How can a small helical protein grip a surface that mixes oily side chains with charged groups and exposed backbone? It has to cover the nonpolar parts without stranding polar atoms away from water. That is the problem posed by this site on a stress-response A/B barrel domain-containing protein from Trypanosoma.

Target sequence: MPSVMHVALFRLRDGMDENKIASLLQAAREEIPGVVEIHFGANKVRSTKHGGLSTNDQTHALVSRHEHKEHFKNYILHPRHLELMQYICSFAVAPATVVNFYANERPHL

Starting minibinder, 74 residues: NMEEIREEAHKEVKKILKEVKEGKLTAKEAPEKFPKYFLKFFEKYKDEDPDAIFEILEGQLFFFLKELELILSQ

Computed backbone of the complex, before any changes:
Amino acid sequence: MPSVMHVALFRLRDGMDENKIASLLQAAREEIPGVVEIHFGANKVRSTKHGGLSTNDQTHALVSRHEHKEHFKNYILHPRHLELMQYICSFAVAPATVVNFYANERPHL
Amino acid sequence: NMEEIREEAHKEVKKILKEVKEGKLTAKEAPEKFPKYFLKFFEKYKDEDPDAIFEILEGQLFFFLKELELILSQ
């Protein structure tokens, strides 16, 4: 069964405590079954303003990979995920943009 | 049918939020109650399209967290 990739893009105001977010990410990685990887970071790579290159004012991304769909379901509802999301969303100025897809397959364009 | 399922979930999330507003649930208790409901929700609708059910969950989670933040910031 293919793994699940989860991508969330956020617009967040300043003020996050770096130690707290790191601790919440580590707890999610360690305690939630089937989390293969999880990363959260600021949108720091600058792009030239051209027609096809835009951040759409997204300030941060969370990216995670889950062993399969059942793991992803349980991750969404897990207390460590809810604590992480509660903290991130307390800084949100807009709804998150979310994409979920099956990884480990060749893209078919 | 899927609209009715979405409304059922939305009503329950509003009920949890109302209990927080009324002081019947704390900020710590509400995030515990949300997943307990949705585990039962997935079992109830296990024969439905799981992608549609996940979409309902994700929408209700973001609604819940944003509304909870608003309540707690008052």
């Amino acid at each position: 069964m293919p793994s699940v990739m989860h991508v969330a893009l956020f617009r967040l105001r300043d003020g996050m405590d770096e130690n707290k977010i790191a601790s919440l990410l580590q707890a999610a990685r360690e305690e939630i079954p089937g989390v293969v990887e999880i990363h959260f970071g600021a949108n720091k790579v600058r792009s030239t303003k051209h027609g096809g290159l835009s951040t759409n004012d997204q300030t941060h991304a969370l990216v995670s990979r889950h062993e399969h769909k059942e793991h992803f379901k349980n991750y969404i509802l897990h207390p460590r995920h809810l604590e992480l999301m509660q903290y991130i969303c307390s800084f949100a100025v807009a709804p998150a943009t979310v994409v979920n897809f099956y990884a480990n397959e060749r893209p078919h364009l | 049918n899927m609209e009715e399922i979405r409304e059922e979930a939305h009503k329950e999330v509003k009920k949890i939020l109302k209990e927080v507003k009324e002081g019947k649930l704390t900020a710590k208790e509400a995030p515990e109650k949300f997943p307990k409901y949705f585990l039962k929700f997935f079992e109830k609708y296990k024969d439905e399209d799981p992608d549609a059910i996940f979409e309902i969950l994700e929408g209700q989670l973001f609604f819940f967290l944003k509304e909870l933040e608003l309540i707690l910031s008052q």

Every judgment of binding here comes from a prediction of the interface, so structures and outcomes alike are computed rather than measured. Each design is made from and compared with the current lead, initially the starting sequence, and its mutations carry forward only if it ranks higher.

## Design 1: E69T

Binder E69, in helix 3, rests against target S90. What happens when it becomes a shorter, uncharged threonine?

Result: Predicted affinity falls. The modelled complex is too uncertain to show new contacts, so the cause remains open.

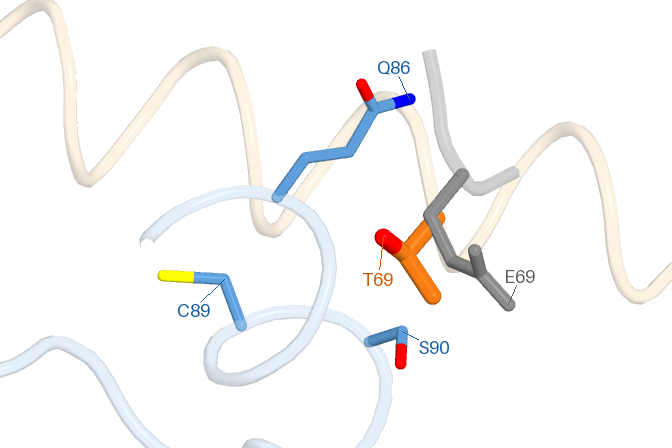
E69T beside target Q86, C89 and S90, with the old side chain gray, the new one orange and target residues blue. Each close-up shows one of several predicted models, with close polar atoms joined by dashes; a bond that most other predictions lack is treated as absent in the text.

## Design 2: F62N

On the same helix, binder F62 lies against target C89, A96 and V98. How does a small, polar asparagine fare here?

Result: The design ranks lower. No reliable arrangement emerges, but an amide is probably a poor substitute for a ring on this nonpolar patch.

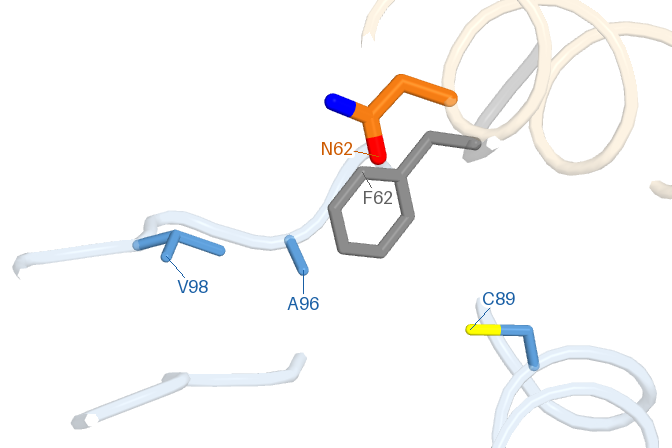
F62N with target C89, A96 and V98.

## Design 3: L61V

Binder L61, also in helix 3, contacts target L82. What does valine, still nonpolar but a carbon shorter, do?

Result: The mutation is computed to be unfavorable, and its contacts cannot be placed with confidence. Shorter reach and valine's weaker preference for helices are both plausible causes.

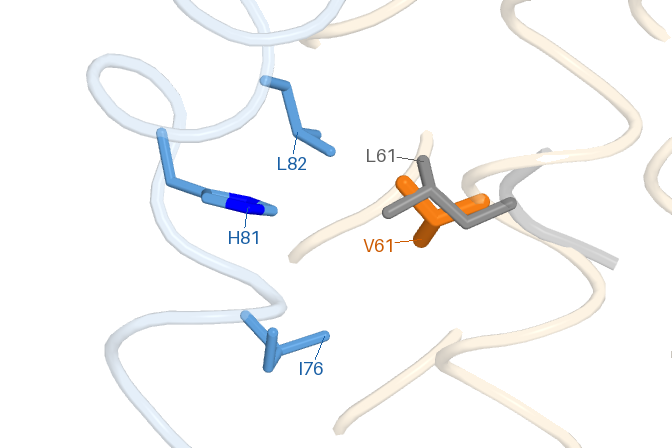
L61V near target I76, H81 and L82.

## Design 4: P35R

In helix 2, binder P35 sits against target L77 and L82. What follows from a long, positively charged arginine?

Result: Predicted affinity rises sharply, making this the current lead. R35 hydrogen-bonds to the backbone of target L77 and lies along L77 and P79. Elsewhere, binder E58 gains a hydrogen bond to target H6, while binder K66 loses its bond to the backbone of target A92. The new anchor probably helps, and removing proline may also steady the helix.

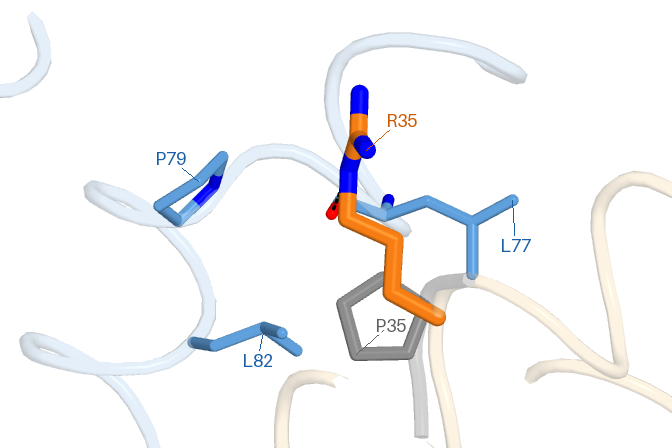
P35R with target L77, P79 and L82.

## Design 5: K66F

Binder K66, in helix 3, now has no consistent partner on the target. How does phenylalanine compare?

Result: It ranks higher and is kept. F66 covers the target loop A92, V93, A94 and P95, whose nonpolar surface likely suits a ring better than a charge. Other contacts shift too: the backbone of binder A27 bonds to target Q86, and binder D51 trades target Y102 for a salt bridge with target K69.

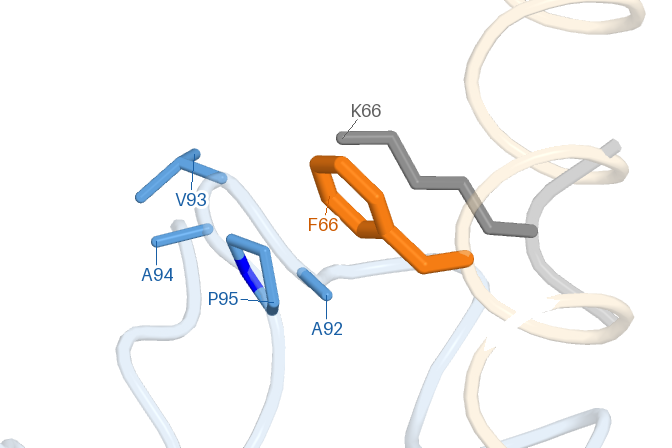
K66F beside target A92, V93, A94 and P95.

## Design 6: E69A

In the current lead, binder E69 touches target S90 and forms a salt bridge with target R13. What if it is trimmed to alanine?

Result: The mutation is computed to be favorable and carries forward. The salt bridge is gone, and A69 only grazes target C89 and S90. Contacts alone do not explain the gain, though a small, helix-favoring residue may let the binder settle more comfortably.

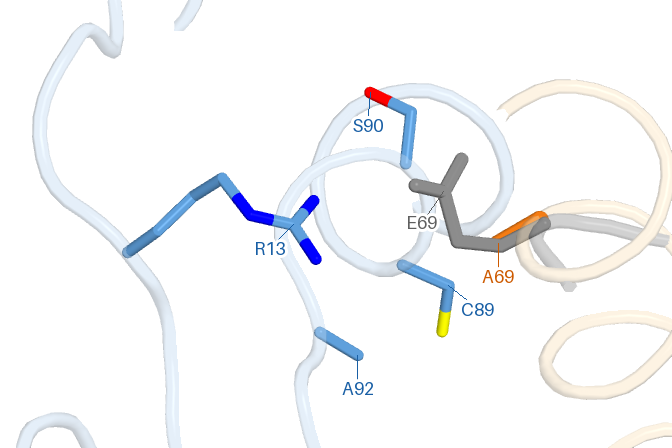
E69A with target R13, C89, S90 and A92.

## Design 7: F38D

Binder F38, in helix 2, leans on target L77. What is the effect of a negatively charged aspartate?

Result: Predicted affinity falls steeply. D38 hardly reaches target L77, and binder R35 loses its bond to that residue's backbone. Binder F42 and L57 also part from target K73 and I76, respectively. A charge seems to disrupt the whole nonpolar cluster.

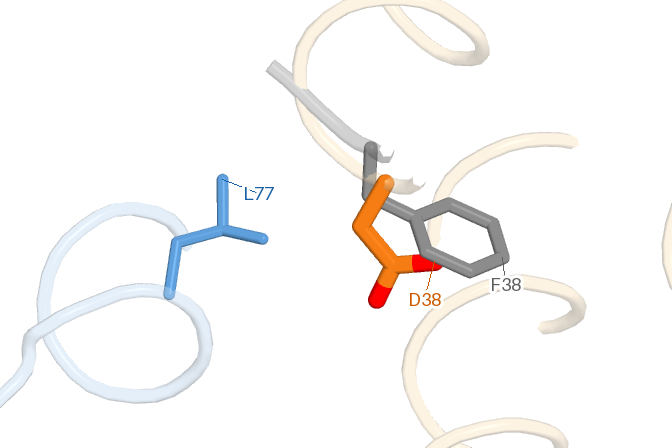
F38D next to target L77.

## Design 8: E58R

Binder E58, in helix 3, hydrogen-bonds to target N100. What does reversing its charge with arginine do?

Result: This design ranks far lower. R58 loses the bond and merely brushes target V98 and N100. This spot on the target's strands probably needs a hydrogen-bond acceptor, whereas arginine is a bulky donor.

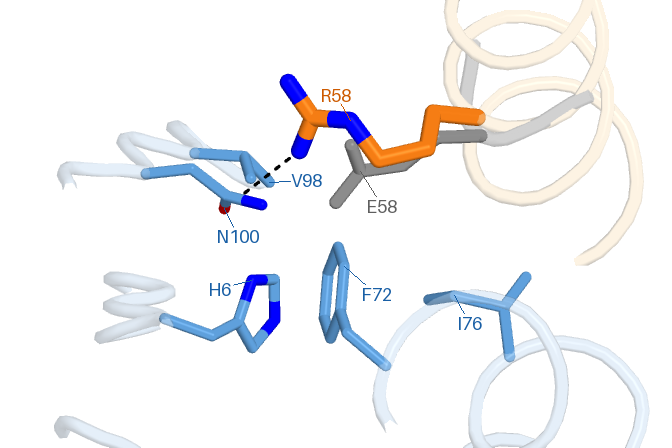
E58R among target H6, F72, I76, V98 and N100.

## Design 9: D51E

Early in helix 3, binder D51 forms a salt bridge with target K69. How does the longer glutamate perform?

Result: Predicted affinity is essentially unchanged, so D51 stays. E51 keeps the bridge and adds a hydrogen bond to target Y102, a gain perhaps offset by the cost of ordering a more flexible chain.

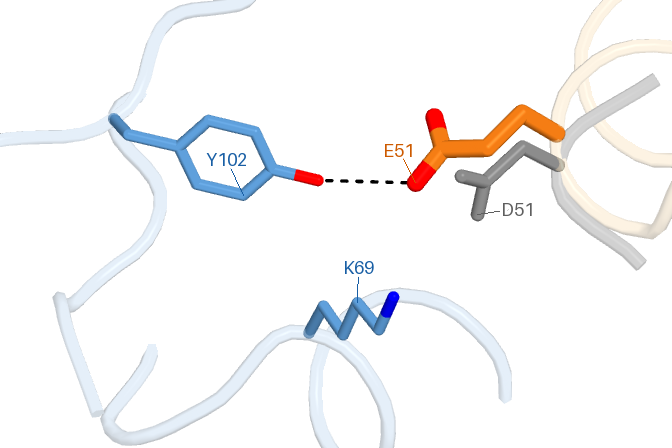
D51E with target K69 and Y102.

## Design 10: F62Y and F66W

Binder F62 now contacts target H6, M85, A96 and V98, while binder F66 covers target A92 through P95. What happens with tyrosine at 62 and tryptophan at 66?

Result: The pair ranks about level with the current lead and is not kept. Both rings retain their partners, and Y62 adds a hydrogen bond to target H6. Both sites seem to tolerate other aromatics, although opposing effects could be cancelling.

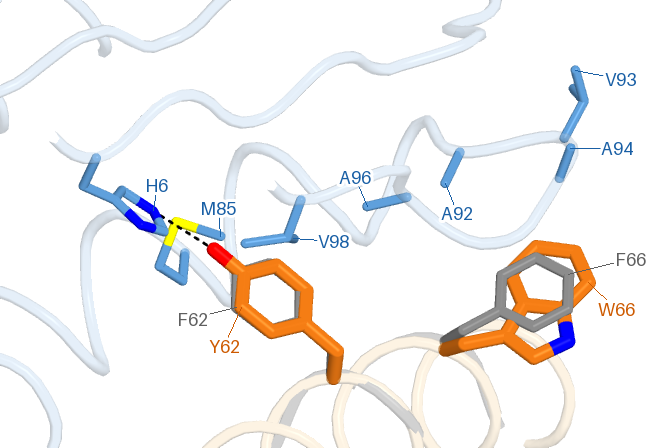
F62Y and F66W with target H6, M85, A92, V93, A94, A96 and V98.

## Design 11: R35L

Binder R35 bonds to the backbone of target L77 and touches target P79 and L82. How does nonpolar leucine do among these neighbors?

Result: Predicted affinity falls. L35 meets target L77 and L82, but its side chain cannot hydrogen-bond, and binder F34, F38 and L39 all lose contact with target L77. Arginine may therefore hold helix 2 in position.

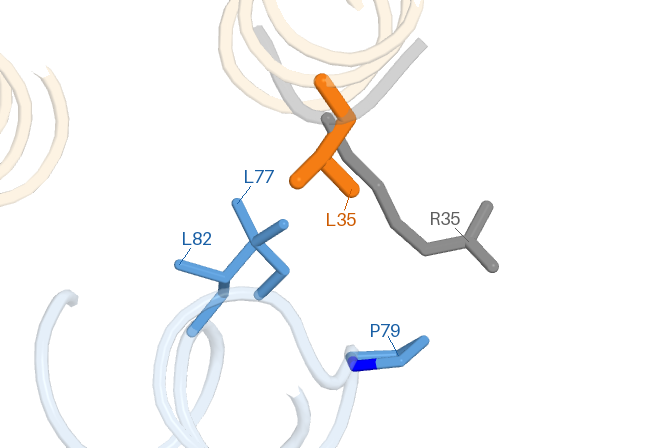
R35L near target L77, P79 and L82.

## Design 12: A69I

Binder A69 makes only glancing contact with target C89 and S90. What comes of a larger isoleucine?

Result: The mutation is computed to be strongly unfavorable, even though I69 now nestles against both residues. Its branched bulk may keep the helix from seating properly, which would also fit the threonine result.

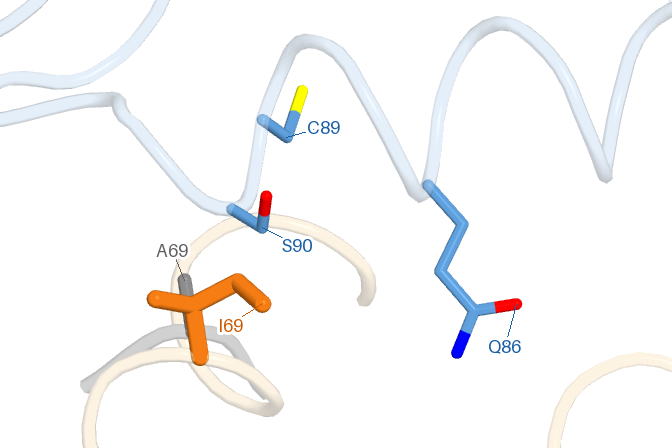
A69I beside target Q86, C89 and S90.

## Design 13: D51Q

Binder D51 pairs with the positive charge of target K69. What if neutral glutamine takes its place?

Result: The ranking hardly moves, and the current lead stands. Q51 has no lasting target contact, suggesting that the salt bridge contributes little, as is common where water competes for charges.

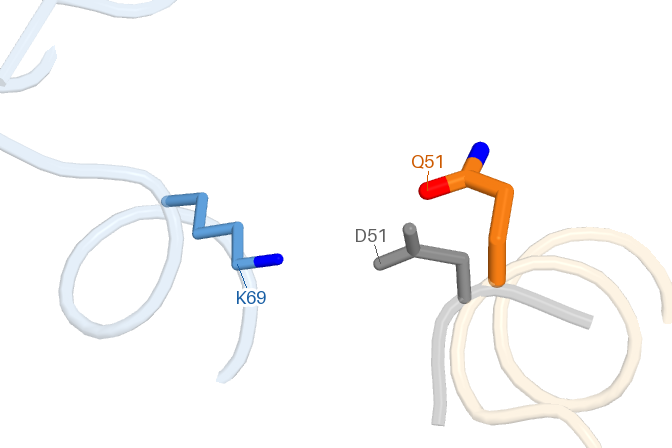
D51Q with target K69.

## Design 14: A69L

Leucine branches farther from the backbone than isoleucine does. How does it fare in place of binder A69, which skims target C89 and S90?

Result: It ranks far lower. L69 contacts target S90 and A92, yet added contact again brings no benefit. Branched side chains probably crowd this spot, whereas the original, flexible glutamate could bend away.

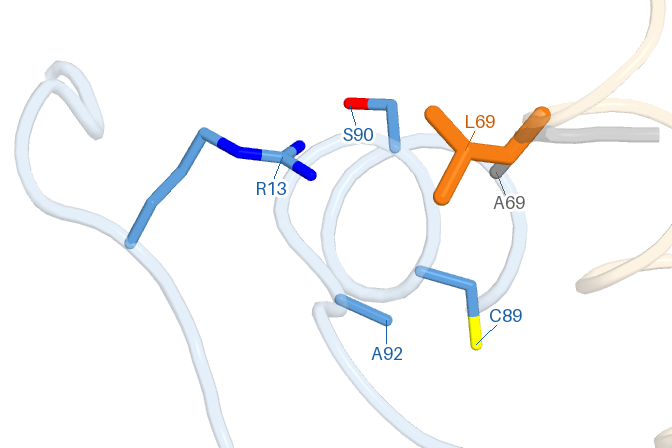
A69L with target R13, C89, S90 and A92.

## Design 15: P50D and F54I

Near the start of helix 3, binder P50 has no regular target contact, and binder F54 lies against target F72, K73 and I76. What do aspartate at 50 and isoleucine at 54 do together?

Result: Predicted affinity rises, and both mutations are kept. D50 touches target K69, though it sits near the like charge of target E70, and I54 contacts target K69, F72 and K73. Binder D51 gains a hydrogen bond to target Y102, and binder F62 reaches target F10. The helix may sit better overall, but neither mutation can be credited alone.

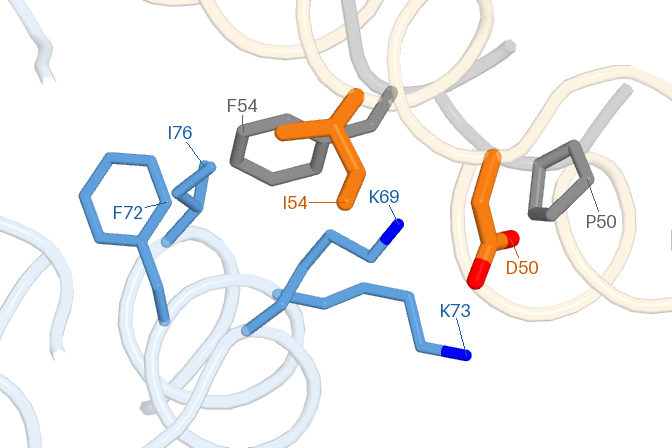
P50D and F54I with target K69, F72, K73 and I76.

## Design 16: F38L

The ring of binder F38 rests on target L77. How does leucine, nonpolar but smaller, compare?

Result: The swap is computed to be unfavorable. L38 still meets target L77, and binder P31 and L65 gain contact with target L82. However, binder A27, F34 and L57 lose their links to target Q86, L77 and I76, respectively. The ring's shape probably supports the surrounding interface.

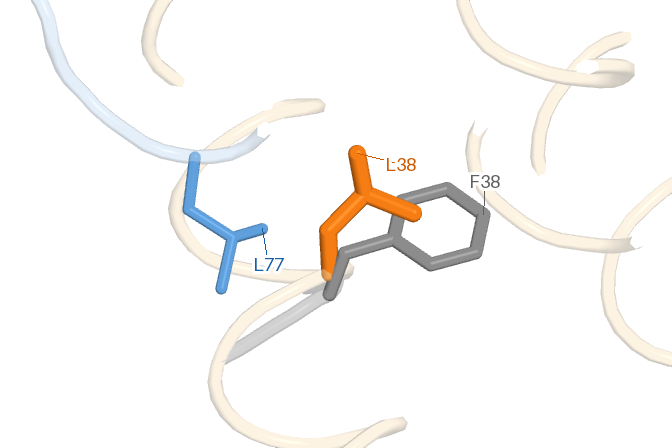
F38L beside target L77.

## Design 17: E58D

Binder E58 now hydrogen-bonds to target H6 and N100. What does shortening it to aspartate change?

Result: Predicted affinity holds roughly steady, and E58 stays. D58 loses the bond to target H6 but keeps the one to N100 and touches target I76. An acceptor for N100 seems to matter more than chain length.

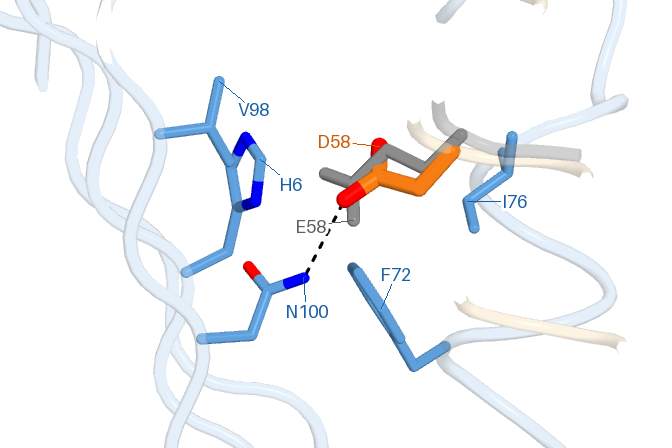
E58D among target H6, F72, I76, V98 and N100.

## What this target wants

The best design overall is design 15, which carries P35R, P50D, F54I, K66F and E69A. It ranks far higher than the start, and its interface is predicted with confidence.

Final sequence: NMEEIREEAHKEVKKILKEVKEGKLTAKEAPEKFRKYFLKFFEKYKDEDDDAIIEILEGQLFFFLFELALILSQ

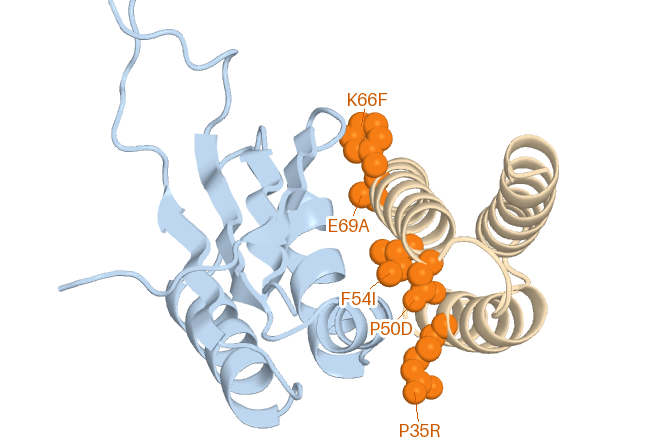
The final complex, with the target pale blue, the binder pale orange and side chains that differ from the start as orange spheres.

On binder helix 2, the predictions favor a nonpolar cluster of F34, F38, L39 and F42 around target L77, with arginine at 35 bonding to the target backbone. They prefer phenylalanine at 38 to leucine and especially to aspartate.

On binder helix 3, they favor an acidic residue at 58 for target N100, leucine at 61 against target L82, and aromatic rings at 62 and 66 over the target's strands and its A92 to P95 loop. Aspartate at 50 and isoleucine at 54 are favored as a pair, while position 51 tolerates either acid or glutamine.

The predictions argue against arginine at binder position 58, a small polar residue at 62 and branched side chains at 69, where alanine does best despite making little contact.